# Editing a nanobody against a Burkholderia OmpA family protein

The target is an OmpA family protein from Burkholderia cenocepacia, possibly a single domain of it. The binder, a 114-residue nanobody, sits where an exposed strand lies beside helices.

Target sequence: MMATVGRTIAASVPGAYVQVVGYTDNVPAGAISRGNNQAPSKARAREVARIFAAAGVPMQNISATGQGDADPLADNGTAPGRSRNRRVEVTVSN

Starting nanobody: QVQLVESGGGLVQAGGSLRLSCAASGSDSGFFAMGWYRQAPGKQRELVAAIIDDGILIYADSVKGRFTLSRDNAKNTVYLQMNSLKPEDTAVYYCNVLREGDYWGQGTQVTVSS

Here is the predicted structure of the unmutated complex.
């Protein structure tokens, strides 16, 4: 399913640049050098980036970064809010 | 067979807001991906925003920061909150959902006047 979605998006925007940014909720993921979940957020971004690459987006057109627990979408004080904050945001430009 | 009911389009002044809704019915399971594409006269259909498996949010660069996509899984409904609308956002907006197949709405017109 993920590969099929990646191919559909890649086919609809040929030549696109794909920026992948990972986010976490505010729950620490262990002892990480930055302490704000940077490493896990970048790992999520890289996983999604590999899907787009496998779907045919050239690697030079993909960037993957992590923003840790920055920019929450919802209340980190609730389980539903934390679930919404654990996400990957993708920006597609032509 | 999946049915899509789109709503929330219309005419709005530049700087205004609209909220699009797309309710998917005809399946007992949730959808893997839901989102919106748009097509202006004389242009190709382009991705606006999509949500995949509740954890991947995709936005066109031209709408990032102004449009917010959300999904209500209990209602199989996706919403597109469109703020700070510009005349270049004028288009027919198509709901798109993916499960076993690829399903498209009939489109809803959004017109942003200057």
């Amino acid at each position: 399913m993920m590969a099929t979605v990646g191919r559909t998006i890649a086919a609809s925007v040929p030549g696109a640049y794909v920026q992948v940014v990972g986010y976490t909720d505010n729950v620490p993921a262990g002892a990480i050098s930055r302490g704000n979940n940077q490493a896990p957020s970048k790992a999520r971004a890289r996983e999604v980036a590999r899907i787009f690459a496998a779907a045919g987006v050239p690697m030079q057109n993909i960037s993957a970064t992590g923003q840790g627990d920055a920019d929450p979408l919802a209340d980190n004080g609730t389980a539903p809010g934390r679930s919404r904050n654990r996400r990957v945001e993708v920006t597609v430009s032509n | 067979q999946v049915q899509l009911v789109e709503s929330g389009g219309g005419l709005v002044q530049a700087g205004g807001s609209l909220r699009l809704s797309c309710a998917a019915s005809g399946s007992d399971s949730g959808f893997f991906a839901m989102g919106w594409y748009r097509q202006a006269p004389g242009k190709q259909r382009e991705l606006v925003a999509a949500i995949i498996d509740d954890g991947i949010l995709i936005y066109a660069d031209s709408v990032k920061g102004r449009f917010t996509l959300s999904r209500d899984n209990a209602k199989n409904t996706v919403y597109l909150q469109m703020n700070s609308l510009k005349p270049e956002d004028t288009a027919v907006y198509y709901c798109n959902v993916l499960r076993e197949g690829d399903y498209w709405g009939q489109g809803t017109q959004v017109t942003v006047s200057s």

Numbering is sequential along each chain, without an antibody scheme. At the start, the binder's CDR2 and adjoining framework pair backbone to backbone with the target strand at Val88, Val90 and Val92, while hydrophobic binder side chains meet target Met1, Met2 and Val5.

All structures and outcomes here come from computation, with no affinity measured. Each round edits the parent, the best design so far, and only edits that improve on it carry forward.

## Round 1: F32L/L98F

Binder Phe32 in CDR1 rests against target Met1 and Met2, and Leu98 in CDR3 grazes target Val5. With F32L/L98F, binding is expected to stay level with the parent. Leu32 keeps only the Met1 contact, and Phe98 brushes target Thr4. Both positions remain hydrophobic, which may explain the tolerance.

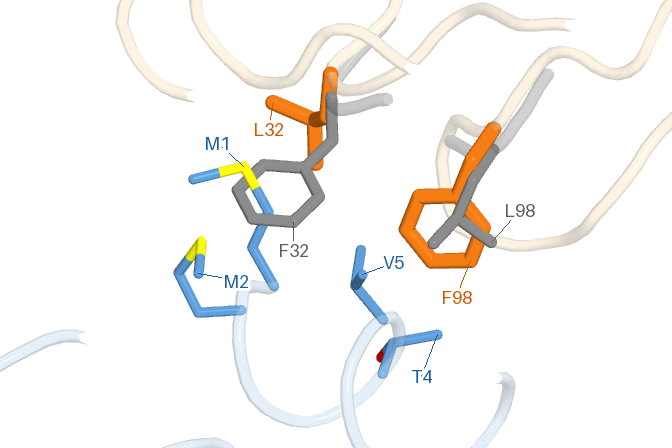
F32L/L98F near target Met1, Met2, Thr4 and Val5, with old side chains gray, new ones orange and target residues blue. Each close-up shows one of several predicted models, with close polar atoms joined by dashes; only those that persist from model to model count as bonds in the text.

## Round 2: L57Q

Binder Leu57 in CDR2 makes backbone hydrogen bonds to target Val88 and Val90 and leans on Glu89. Carrying L57Q, the binder is predicted to bind far worse than the parent. No reliable pose emerges. Glutamine could form the same backbone bonds, so the side chain itself seems to matter, perhaps by shielding the paired strands from water.

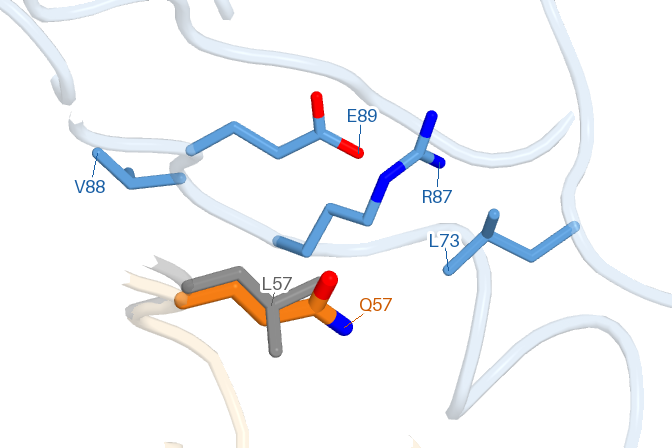
L57Q near target Leu73, Arg87, Val88 and Glu89.

## Round 3: G55A/I56L

In CDR2, binder Gly55 bonds to the backbone of target Val88, and Ile56 touches target Met2. With G55A/I56L, the modelled hold becomes far looser. The binder cannot be placed with confidence. Leucine lacks isoleucine's beta branch, which favors strand conformations, but the added methyl of Ala55 could also contribute.

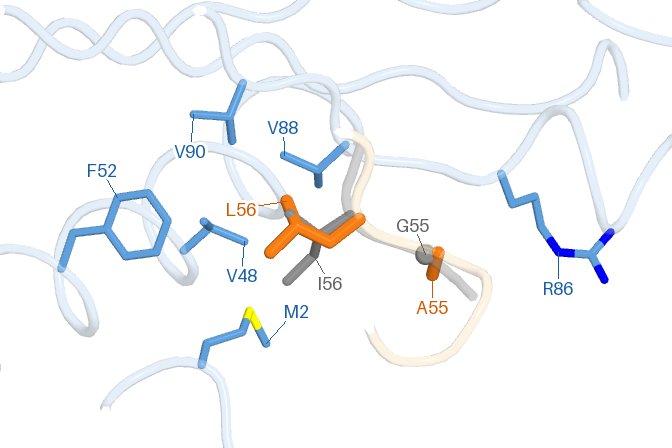
G55A/I56L near target Met2, Val48 and Val88.

## Round 4: I52E/L57F

Binder Ile52 in CDR2 lies against target Met2 and Val5, while Leu57 pairs with the strand. The I52E/L57F variant seems, in prediction, to bind far less strongly than the parent. Its position is unresolved. A charge against a hydrophobic patch is plausibly costly, though the effect of Phe57 cannot be separated.

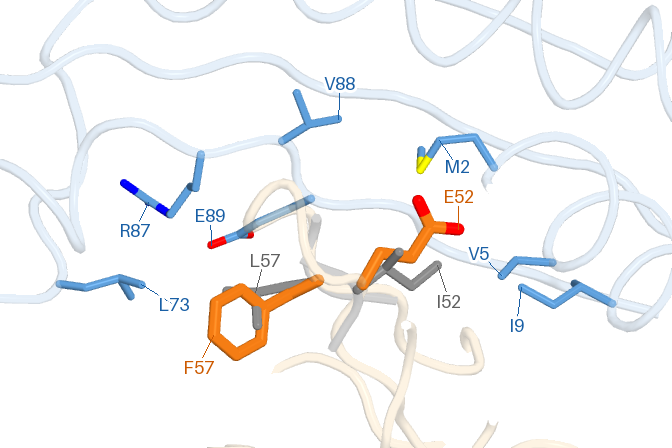
I52E/L57F laid onto the parent's pose, near target Met2, Val5 and Glu89.

## Round 5: F32L/Y59N

Binder Phe32 covers target Met1 and Met2, and Tyr59 in CDR2 bonds to the backbone of target Val90 and Val92. The F32L/Y59N variant is computed to bind more tightly and becomes the parent. Asn59 keeps the backbone bonds, while Leu32 has no stable contact. The contacts do not explain the gain, and neither edit is tested alone.

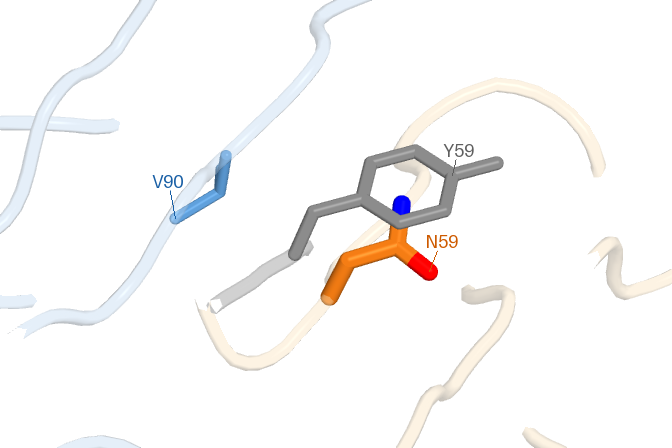
Y59N beside target Val90.

## Round 6: A33S/N96F

Binder Ala33 in CDR1 touches target Met1, whereas Asn96 in CDR3 has no lasting contact. With A33S/N96F, binding is expected to decrease. Ser33 only skims Met1 and Phe96 remains out of contact, although binder Leu47 now reaches target Ile9. A hydroxyl may suit this nonpolar spot poorly, or the bulky ring may disturb the binder itself.

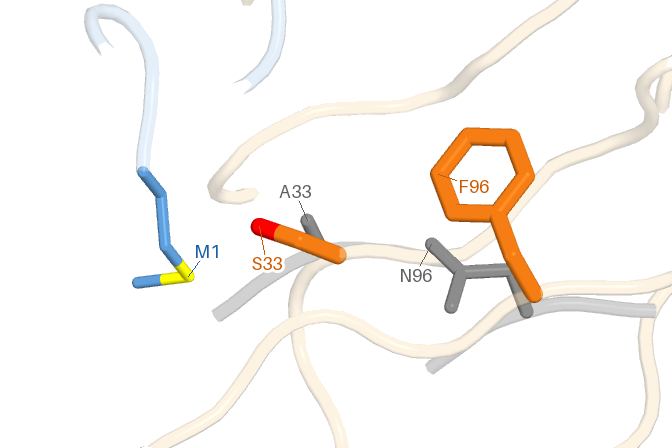
A33S/N96F with target Met1.

## Round 7: I58V

Binder Ile58 in CDR2 sits against target Val90. Carrying I58V, the binder is predicted to bind like the parent. Val58 keeps that contact, suggesting that isoleucine's extra carbon adds little. The parent retains Ile58.

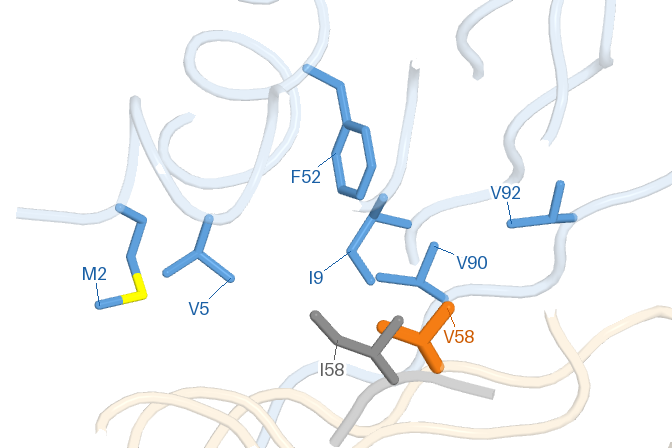
I58V near target Ile9, Phe52, Val90 and Val92.

## Round 8: I52Y/L57I

Binder Ile52 now touches target Met2, and Leu57 still pairs with the strand and meets target Glu89. I52Y/L57I leaves the computed hold far looser. There is no dependable pose. Tyrosine may crowd the helix, or isoleucine's branching may fit position 57 badly.

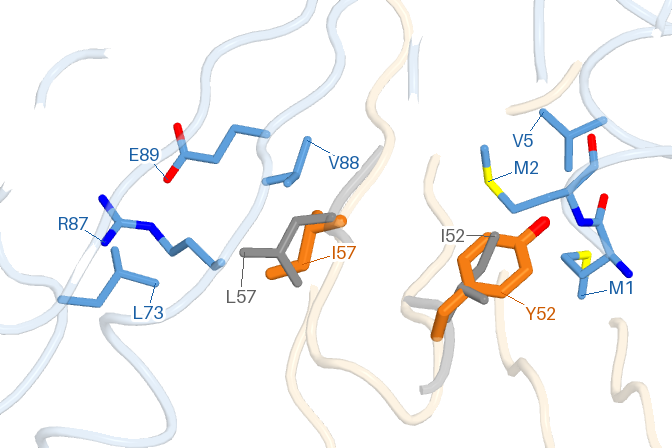
I52Y/L57I laid onto the parent's pose, near target Met2, Val5 and Glu89.

## Round 9: I56R/L98P

Binder Ile56 nestles against target Met2 and Val48, and Leu98 against target Met1. In the model, I56R/L98P appears to bind far less strongly. No consistent placement is found. Arginine brings charge into a hydrophobic site and proline restricts the CDR3 backbone, so either could be responsible.

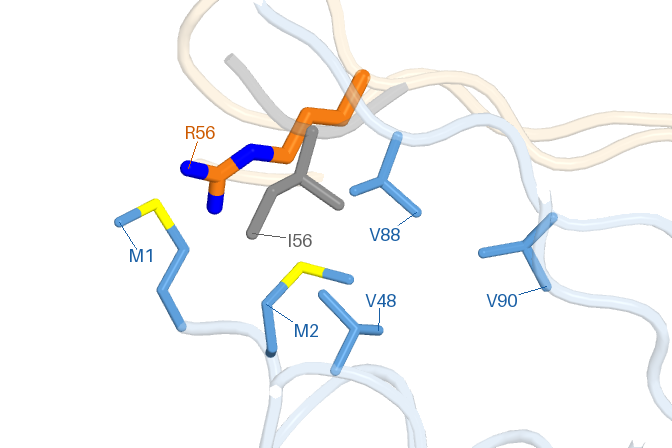
I56R near target Met2, Val48, Val88 and Val90.

## Round 10: L57V/I58L

Binder Leu57 bonds to the backbone of target Val88 and Val90, and Ile58 contacts Val90. The L57V/I58L variant is predicted to bind far less tightly. Its pose is too uncertain to read. Both edits preserve hydrophobicity, so shape probably matters somewhere along this stretch.

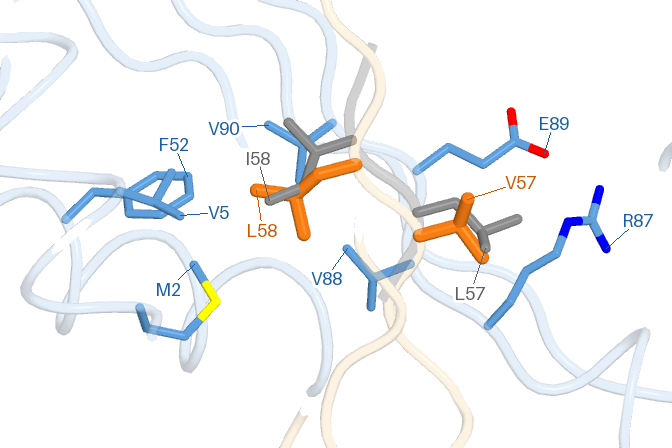
L57V/I58L near target Val88, Glu89 and Val90.

## Round 11: I56L/L57V

Binder Ile56 meets target Met2 and Val48, next to the strand-pairing Leu57. With I56L/L57V, binding is expected to fall sharply. Again the binder finds no settled position. Each edit has already appeared in a large predicted loss, which casts suspicion on both without isolating either.

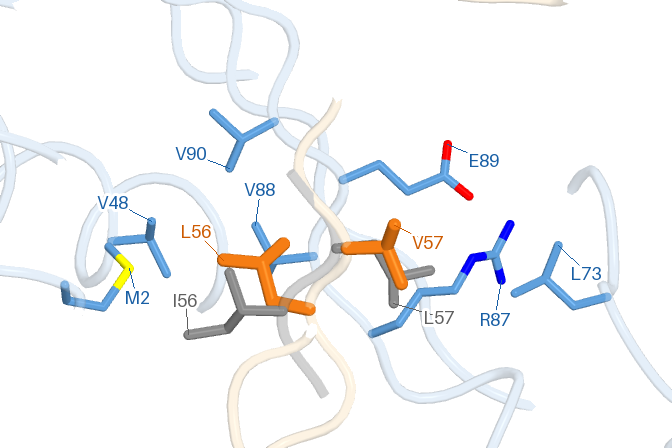
I56L/L57V laid onto the parent's pose, near target Met2, Val48 and Glu89.

## Round 12: G55D

Binder Gly55 offers only its backbone bond to target Val88. Carrying G55D, the binder is predicted to bind better, and this design becomes the parent. Asp55 keeps the bond and adds a salt bridge to target Arg44, the likely source of the gain. Since position 55 can accept a side chain, I56L looks the likelier cause in round 3.

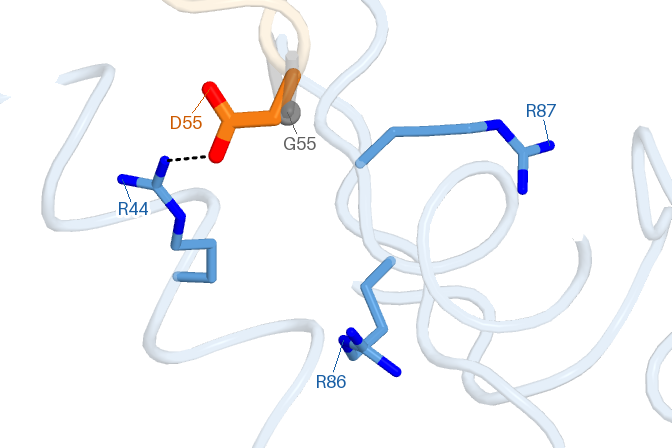
G55D near target Arg44, Arg86 and Arg87.

## Round 13: I56L/I58L

Binder Ile56 touches target Met2, and Ile58 touches target Val90. With I56L/I58L, the modelled grip is far looser. No trustworthy pose results. These swaps preserve size and hydrophobicity but remove beta branching, which may help keep CDR2 extended at one or both positions.

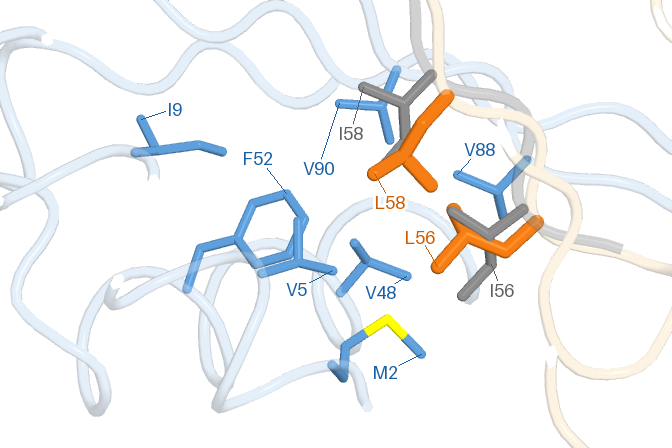
I56L/I58L near target Met2, Val48, Phe52 and Val90.

## Round 14: D53E/L98I

Binder Asp53 in CDR2 has no persistent contact, and Leu98 now rests on target Thr4. The D53E/L98I variant seems, by computation, to bind more strongly, and becomes the parent. Glu53 just reaches target Met2, while Ile98 spans target Thr4, Val5 and Thr8.

Elsewhere, binder Ala33 meets target Val5, and target Thr8 gains a hydrogen bond from binder Asp102 and contact with binder Trp104. Broader coverage of this helix probably explains the gain, though the edits are not separated.

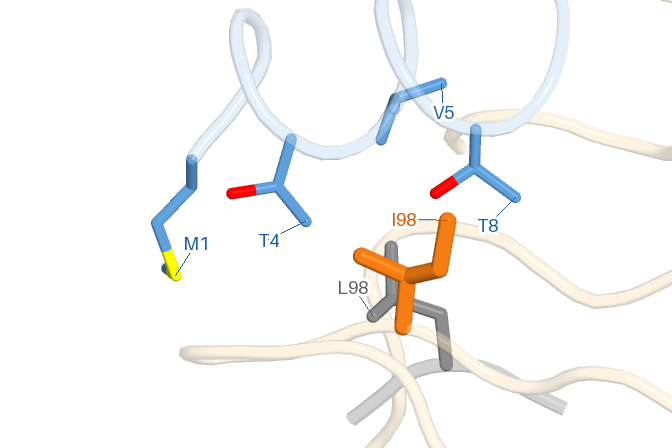
L98I near target Met1, Thr4, Val5 and Thr8.

## Round 15: L57K/I58R

Binder Leu57 pairs with target Val88 and Val90, and Ile58 lies on Val90. The L57K/I58R variant is predicted to bind far less tightly. The model cannot seat it reliably. Arg58 would bring charge to a hydrophobic surface, and Lys57 alters a position already sensitive to glutamine.

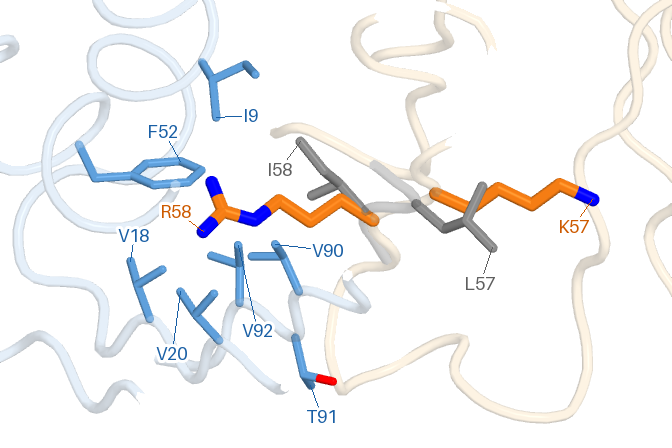
L57K/I58R laid onto the parent's pose, near target Ile9, Phe52, Val90 and Val92.

## Round 16: I58L

Binder Ile58 contacts target Val90. With I58L alone, binding is expected to stay level, so the parent stands. Leu58 also reaches target Ile9 and Phe52, without evident benefit. This tolerance points toward L57V in round 10 and I56L in round 13, although those rounds had earlier parents.

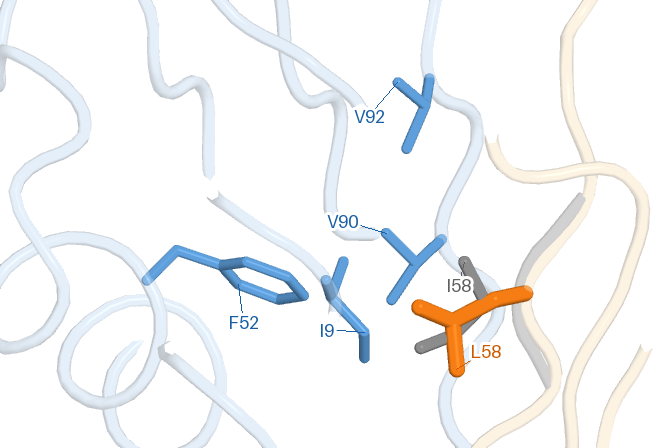
I58L near target Ile9, Phe52, Val90 and Val92.

## Round 17: L32Q/I58L

Binder Leu32 now covers target Met1, Met2 and Val5, and Ile58 meets target Val90. Carrying L32Q/I58L, the binder is predicted to bind like the parent. Leu58 repeats its round 16 contacts. Gln32 touches Met1 and hydrogen-bonds to its backbone, perhaps offsetting the lost hydrophobic contact.

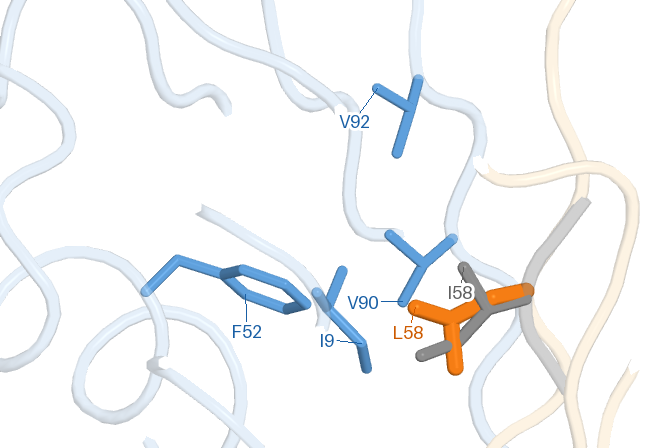
I58L with target Ile9, Phe52, Val90 and Val92.

## Round 18: I52F/L57F

Binder Ile52 lies against target Met2 and Val5, and Leu57 bonds to the strand. I52F/L57F makes the computed hold looser. The binder's Phe52 keeps Val5 but loses Met2, while Phe57 preserves the backbone bonds and leans on target Arg87. Strand pairing can thus survive a ring at 57, and the lost Met2 contact may account for the decline.

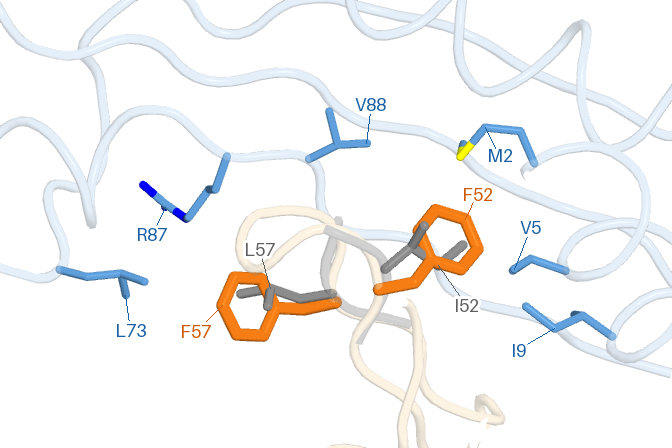
I52F/L57F near target Met2, Val5, Arg87 and Val88.

## Round 19: I56T/G101A

Binder Ile56 touches target Val48, while Gly101 in CDR3 has no regular contact. In prediction, I56T/G101A appears to bind far less strongly. Thr56 meets target Val48 and Val88, Ala101 stays out of contact, and binder Leu57 regains target Glu89. However, binder Leu32 loses target Met2, and Trp104 loses target Thr8. Threonine may be too polar despite its branching, or alanine may reshape CDR3.

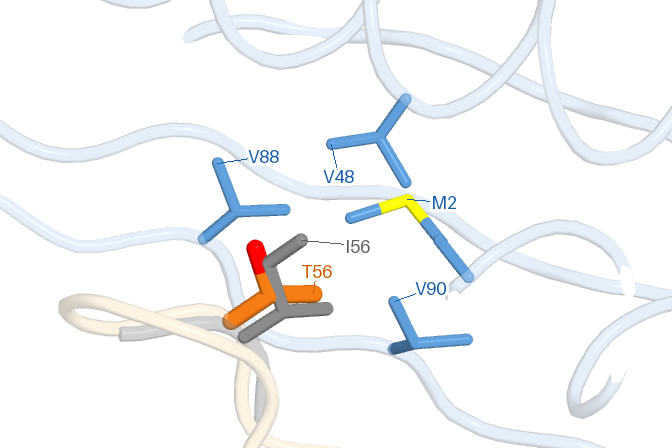
I56T near target Met2, Val48, Val88 and Val90.

## The final design

The best design comes from round 14 and carries F32L/D53E/G55D/Y59N/L98I. It is predicted to bind far better than the starting nanobody, with a confidently modelled interface.

Final nanobody: QVQLVESGGGLVQAGGSLRLSCAASGSDSGFLAMGWYRQAPGKQRELVAAIIEDDILINADSVKGRFTLSRDNAKNTVYLQMNSLKPEDTAVYYCNVIREGDYWGQGTQVTVSS

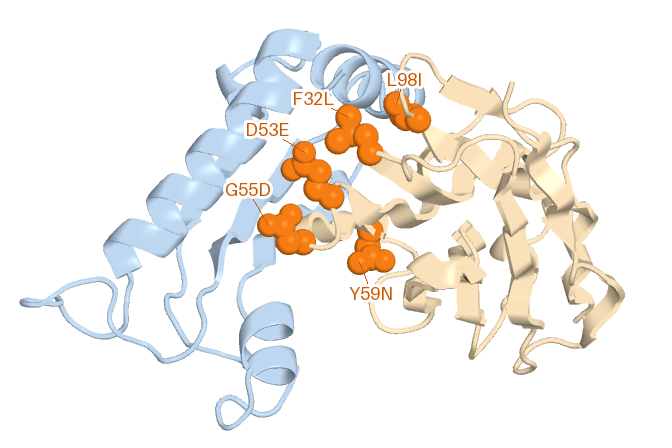
The final complex, with the target pale blue, the binder pale orange and side chains that differ from the start as orange spheres.

## What this target wants from a binder

The predictions favor a binder that extends the target's sheet, with binder positions 55, 57, 59 and 61 bonding to the backbone of target Val88, Val90 and Val92. They favor aspartate at 55, opposite target Arg44, and keeping Ile52, Ile56 and Leu57, since every variant that changes one of these scores as a predicted loss. Position 58 accepts isoleucine, valine or leucine against target Val90, and position 59 needs no aromatic ring.

Along the target's first helix, the models favor compact hydrophobic side chains: binder Ala33 and Ile52 against Val5, and Ile98 across Thr4, Val5 and Thr8, with binder Asp102 and Trp104 also engaging Thr8. Position 32 is more permissive, accepting leucine or glutamine.

The predictions argue against charged or polar side chains at 52, 56 and 57, charge at 58, rings at 52, and even conservative swaps at 56 and 57. Most of these warnings rest on paired edits, and only L57Q is tested alone.